Researcher: The binder covers a surface of helices, loops and strands on a SnoaL-like domain protein from Marinomonas.

The target is: MNILALSDDEIRDLAEQIWGDMVKGANSKDWALYSKYMLPESADEQARAAVEHQWQYSKMFTSLTEEREFLSVLRQGDHVVVLWKQWSSKVEGDFLVMLYLKSIADEVKVIGSWIR

The starting 87-residue minibinder is: MTLMEKMIELFEKNPDLSKKELADLLRKLLEEYFGKEVEDGEVYYFYYIVKFLVAPKNGEPPKGPMIFNEEETIKSAEEALERLRRQ

In silico complex, binder last:
Amino acid sequence: MNILALSDDEIRDLAEQIWGDMVKGANSKDWALYSKYMLPESADEQARAAVEHQWQYSKMFTSLTEEREFLSVLRQGDHVVVLWKQWSSKVEGDFLVMLYLKSIADEVKVIGSWIR
Amino acid sequence: MTLMEKMIELFEKNPDLSKKELADLLRKLLEEYFGKEVEDGEVYYFYYIVKFLVAPKNGEPPKGPMIFNEEETIKSAEEALERLRRQ
């Protein structure tokens, strides 16, 4: 499956599942669920330890609401960026989620994420 | 220079080193600074944070597993350093 060849609606449906699982994983501190769509080399033992340490210190990343507002899909070279307006139950404000997705060996993978 | 600034400088001066090489240098910096051992999870936590902080802000974020937010990431990292200081 080549994510660049999908429609915006098809990309949105995939991204809603991916980001939704990441949010649930981070909120419950469940590494397997959080890392489900990551590249194996990006989800190694060191990455797990680093993310679990992040969960000990971060209020925002472990309290993201399941409610969010889809904004757009951007096609940027060999990947897509999916955008949402996102909230946290512990940090006040509107936040912009940027989820970076790429197809590798016919599977859609998370290559990075940013909340601004 | 703050410790955070020293970590950033370490990465900026060594842009071509591998993840393991940078993590090894970072471990040495942290352990020398605090005078105690720092576990792998904490070393790689700071590795991903500093990698994010040195990345160009007009480009893509660093590839990797961690979610980033500039203010939250810096605040959380400084809290983590303070806890290391107190242990």

Modeller: Structures and outcomes here are all computed, with predicted interface scores standing in for measured affinities.

Researcher: What happens with I67A in the binder's long loop, plus S76M and E79A in helix 4?

Modeller: Computed binding goes down sharply. Ile67 lies against target Trp19, Tyr34, Phe61 and Ile115, and alanine loses them all, probably leaving a hydrophobic pocket empty. Met76 also drops serine's hydrogen bond to target Tyr57, so the blame may be shared.

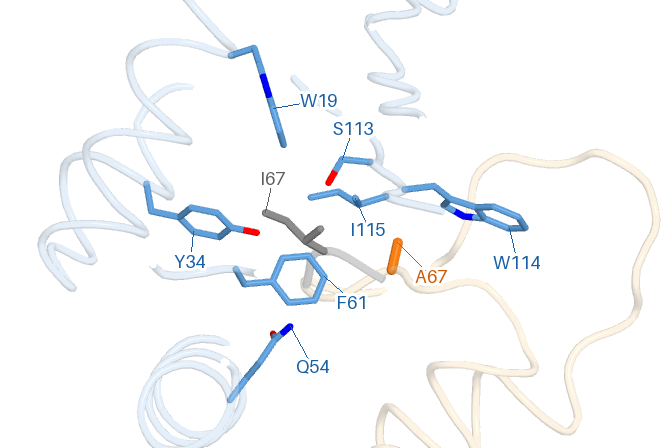
I67A near target Trp19, Tyr34 and Phe61, with the old side chain gray, the new orange and target residues blue. In every panel, a dashed line is a polar contact in that particular model; a bond that most other predictions lack is treated as absent in the text.

Researcher: And E60M, in that loop?

Modeller: It is superior by the score and becomes the current lead. Glutamate touches target His79 and Tyr100, whereas methionine touches Tyr100 and Ile111. An uncharged, greasy chain plausibly suits those neighbours better.

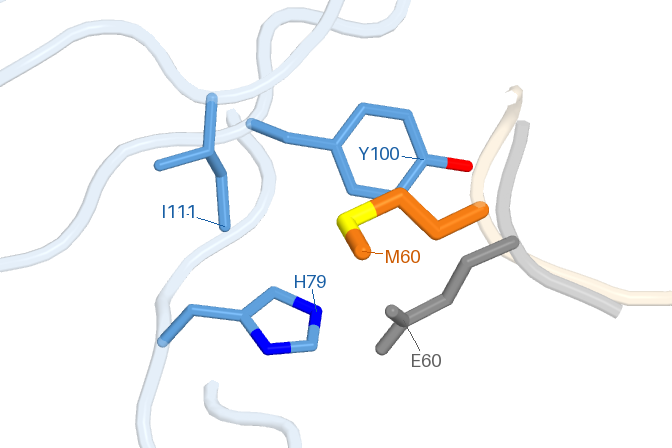
E60M with target His79, Tyr100 and Ile111.

Researcher: Next, F52M in helix 3, F68L in the loop and A80V in helix 4?

Modeller: Computed binding falls a long way. Met52 still meets target Trp114, Leu68 keeps the backbone bonds to the target's strand, and Val80 stays on target Tyr57. Binder Tyr45 and Lys57 lose some packing, but the contacts don't explain so large a drop.

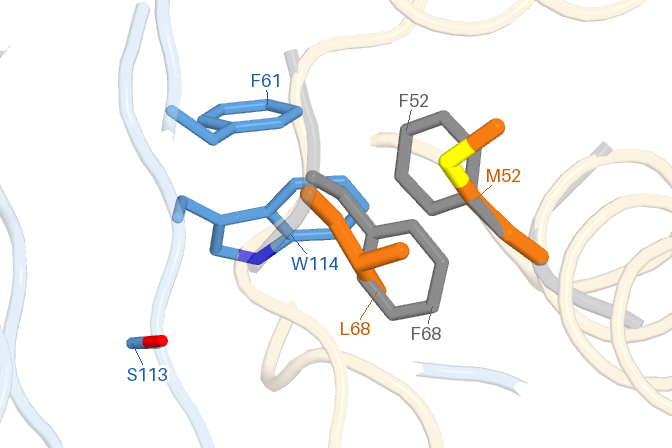
F68L and F52M with target Phe61, Ser113 and Trp114.

Researcher: What about Y44F and Y45N in helix 3?

Modeller: The variant is far inferior by the score, and no reliable bound arrangement emerges. In the current lead, Tyr44 rests on target Gln46, while Tyr45 spans target Ala50, His53, Gln54 and Tyr57. Losing that broad ring may matter, though neither edit is isolated.

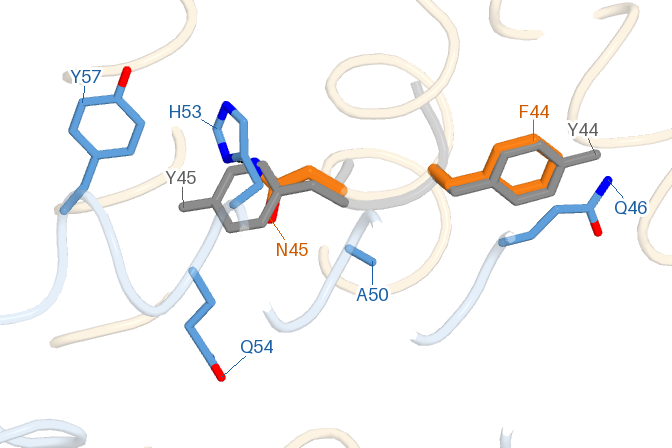
Y45N and Y44F with target Gln46, Ala50 and His53.

Researcher: How do F52I and I67M fare?

Modeller: Computed binding goes up, and both enter the current lead. Ile52 retains the contact with target Trp114. Met67 keeps isoleucine's partners and adds target Met22 and Leu64, plus a backbone bond to Tyr34. Its longer, flexible chain seems to fill the pocket better, although Ile52 may contribute.

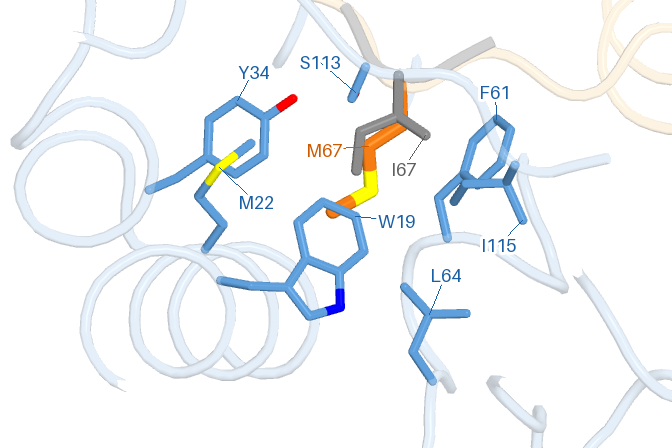
I67M with target Trp19, Met22, Tyr34 and Leu64.

Researcher: Then Y48M in helix 3 with M66L in the loop?

Modeller: This pair is much inferior by the score. Both keep their partners, with Met48 adding target Ala47 and Leu66 adding Val51. However, binder Lys19 loses its salt bridge to target Asp44, and Met67 its bond to target Tyr34. The new shapes may unsettle the surrounding fit.

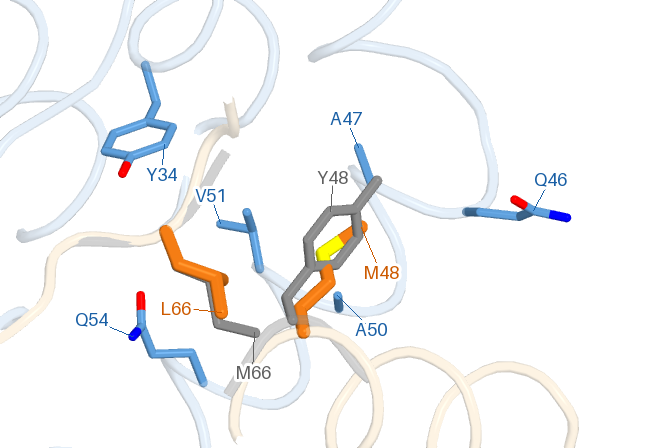
M66L and Y48M with target Ala47, Ala50 and Val51.

Researcher: What of F68Y, together with K75R and A80S in helix 4?

Modeller: Computed binding rises, and all three join the current lead. Tyr68 makes the same contacts as phenylalanine. Arg75, replacing a lysine without a stable partner, hydrogen-bonds to the backbone of target Tyr57, and Ser80 gains a bond to target His53. These may outweigh polar bonds lost nearby, but no edit earns the credit alone.

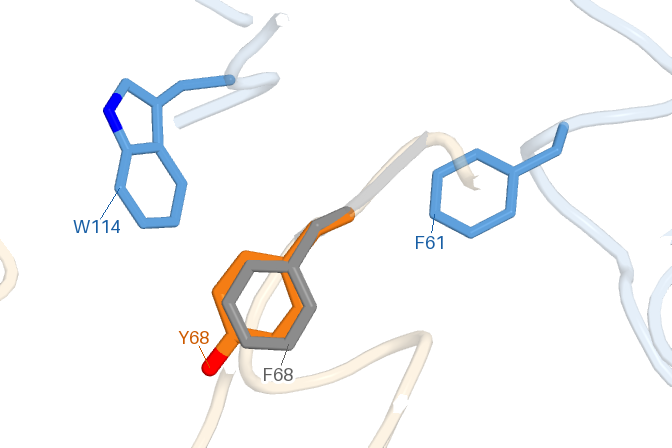
F68Y with target Phe61 and Trp114.

Researcher: And S76L by itself?

Modeller: By the score, it is inferior. Serine touches target Tyr57, and leucine extends to Ser58 and Phe61, but binder Arg75 loses its bond to Tyr57. Given the earlier methionine variant, bulk here probably crowds the helix against the target.

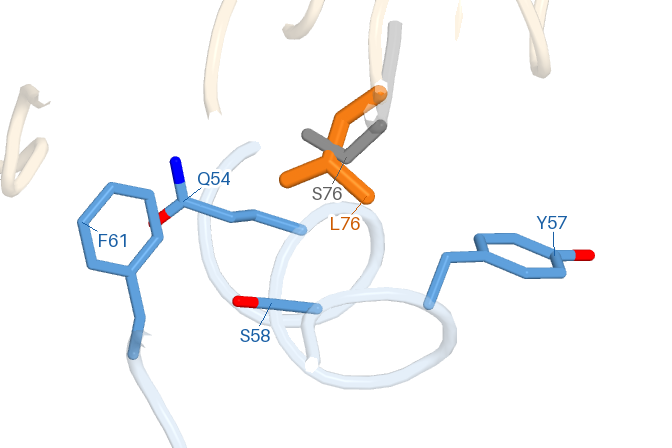
S76L with target Tyr57, Ser58 and Phe61.

Researcher: How about K19E in helix 2, P61I in the loop and E79A?

Modeller: Down goes computed binding, steeply. Glu19 replaces the salt bridge to target Asp44 with a likely repulsion. Ile61 loses proline's packing on target Gly112, Ser113 and Trp114, and Ala79 only grazes target Tyr57. Any of these could hurt.

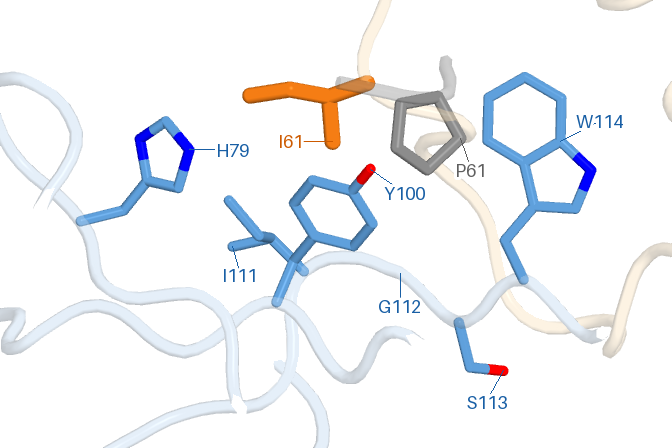
P61I with target Tyr100, Gly112 and Trp114.

Researcher: What does the loop edit P65L do?

Modeller: It ranks far inferior by the score. Leucine keeps the backbone bond to target Tyr34 and the contact with Met38, but trades Ala47 and Val51 for Ser42. Proline's compact ring probably fits this hollow while stiffening the loop.

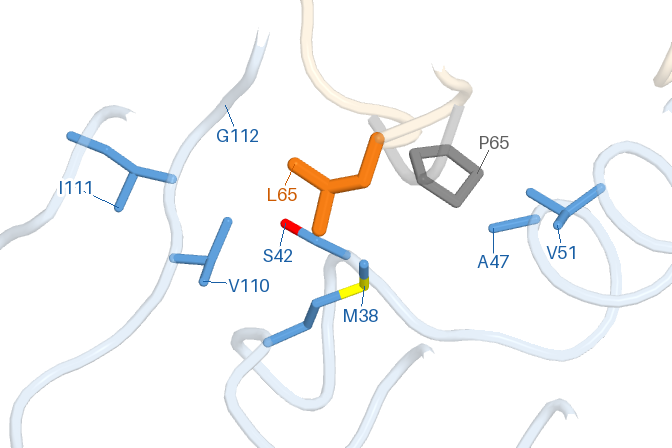
P65L with target Met38, Ser42, Ala47 and Val51.

Researcher: And K57N, M60F and Y68Q, all in the loop?

Modeller: Computed binding drops heavily. Asn57 gives up lysine's contacts with target Trp114 and Arg116. Phe60 leaves methionine's site at target His79, Tyr100 and Ile111 for Met98, Trp114 and Arg116, while Gln68 preserves tyrosine's contacts. Together these suggest a displaced loop.

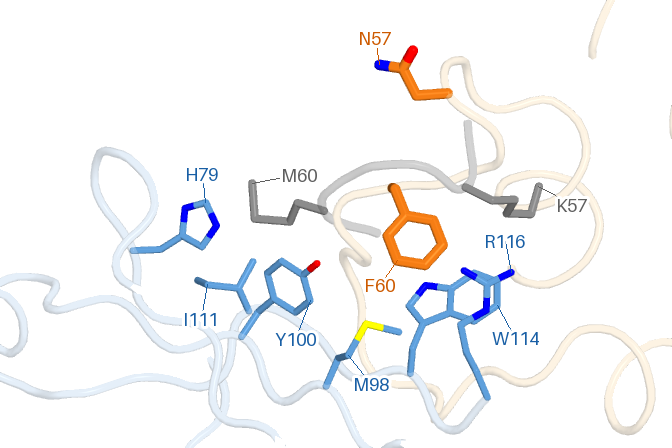
M60F and K57N with target Tyr100, Trp114 and Arg116.

Researcher: What about E72D in helix 4?

Modeller: Computed binding holds about level, and the current lead stays. Like glutamate, aspartate hydrogen-bonds to target Ser58 and the backbone of target Lys59 and Met60. The carboxylate apparently matters more than chain length.

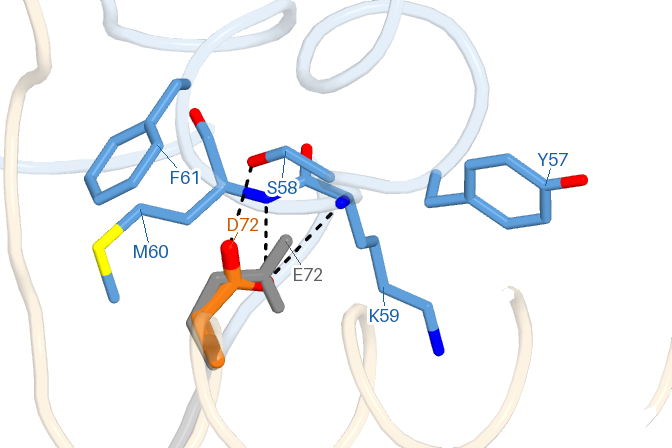
E72D with target Ser58, Lys59 and Met60.

Researcher: Next, N58M and N69D in the loop, with R83G in helix 4?

Modeller: The score marks this as greatly inferior. Position 58 has little contact either way. Asp69 loses asparagine's bond to the backbone of target Ile115, plausibly because it lacks a side-chain hydrogen donor. Gly83 also gives up arginine's packing on target Tyr57, so the cause is uncertain.

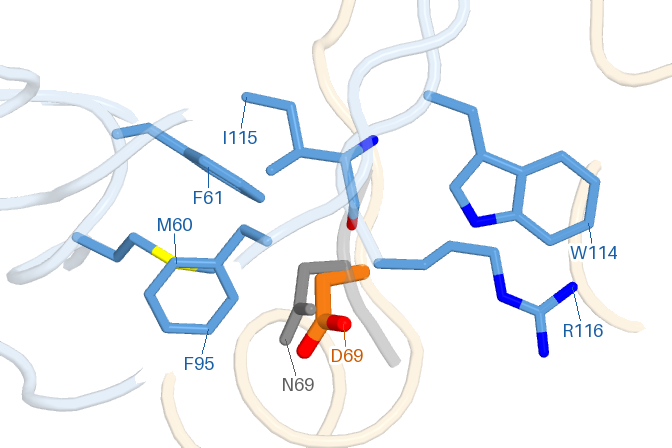
N69D with target Met60, Phe61 and Ile115.

Researcher: How does P56Q in the loop do with E72Y?

Modeller: Computed binding goes down. Position 56 only brushes target Trp114, before and after. Tyr72 touches target Met60 and Val91 but loses glutamate's hydrogen bonds, the likelier cause given that aspartate keeps them and is tolerated.

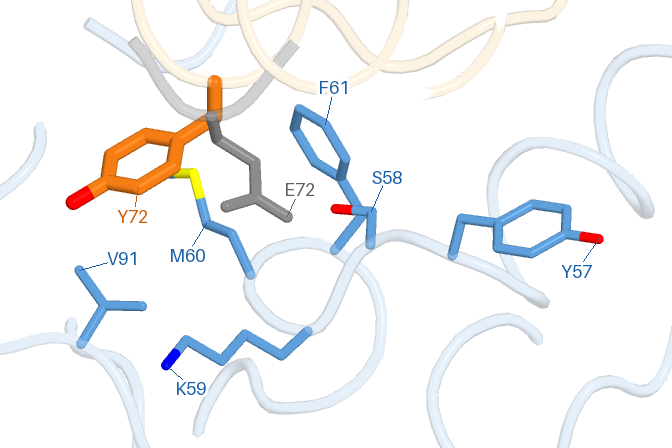
E72Y with target Ser58, Met60 and Val91.

Researcher: And Y45F with M67I?

Modeller: That combination is inferior by a wide margin on the score. Phe45 keeps tyrosine's packing partners. Ile67 loses target Leu64 and the backbone bonds to Tyr34 and Gln54, which again suggests methionine fits better, though the missing hydroxyl at 45 could also count.

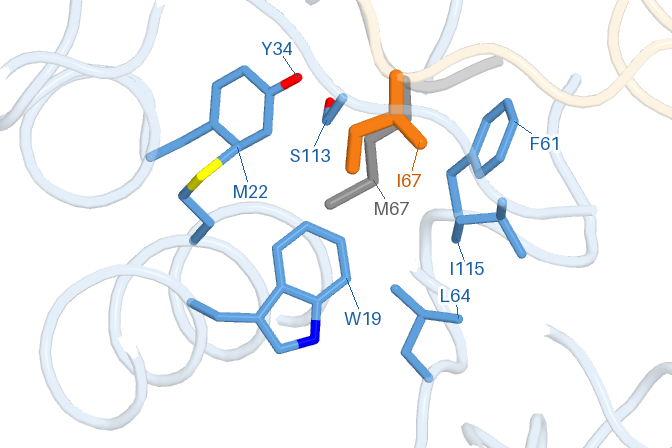
M67I with target Tyr34, Phe61 and Leu64.

Researcher: What about N69I?

Modeller: There is a large fall in computed binding. Isoleucine still touches target Met60, Phe61 and Ile115, but, like aspartate, loses the bond to the Ile115 backbone. Packing seems unable to replace asparagine's amide.

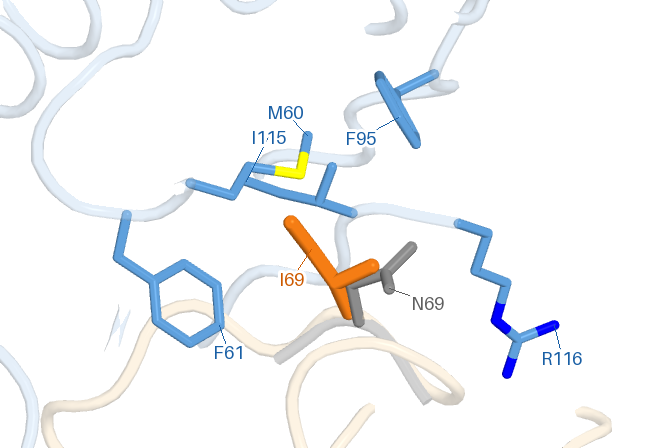
N69I with target Met60, Phe61 and Ile115.

Researcher: Which design is best overall?

Modeller: The one carrying F52I, E60M, I67M, F68Y, K75R and A80S. It is far superior to the start by the score, with a confidently predicted interface.

Its sequence is: MTLMEKMIELFEKNPDLSKKELADLLRKLLEEYFGKEVEDGEVYYFYYIVKILVAPKNGMPPKGPMMYNEEETIRSAEESLERLRRQ

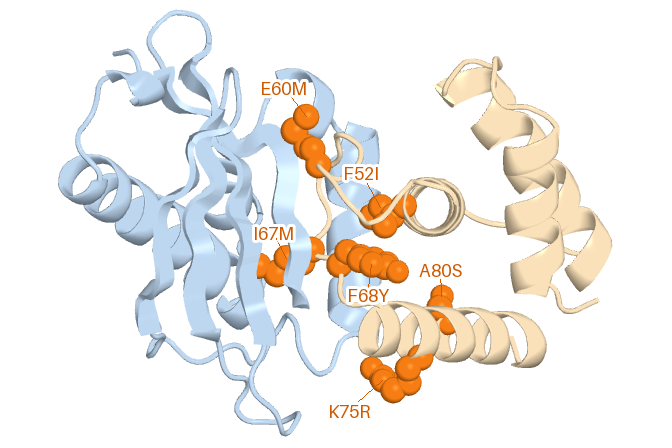
The final complex, with the target pale blue, the binder pale orange and side chains differing from the start as orange spheres.

Researcher: So what does this target want from a binder?

Modeller: The predictions favor a closely fitted loop, with Met67 in the pocket around target Trp19, Tyr34 and Phe61, Met60 against target Tyr100 and Ile111, and Pro65 beside target Ala47 and Val51. Binder Asn69 and the backbone at 68 supply hydrogen bonds to target Ile115, and position 72 suits either acidic side chain.

With less certainty, since their edits come in groups, they favor keeping binder Pro61, Tyr45 on the target's helix, Lys19 opposite target Asp44, and Arg75 and Ser80 near target Tyr57 and His53. They disfavor bulk at binder positions 65 and 76, a shortened chain at 67, and giving up the hydrogen bonds at 69 or 72 for packing alone.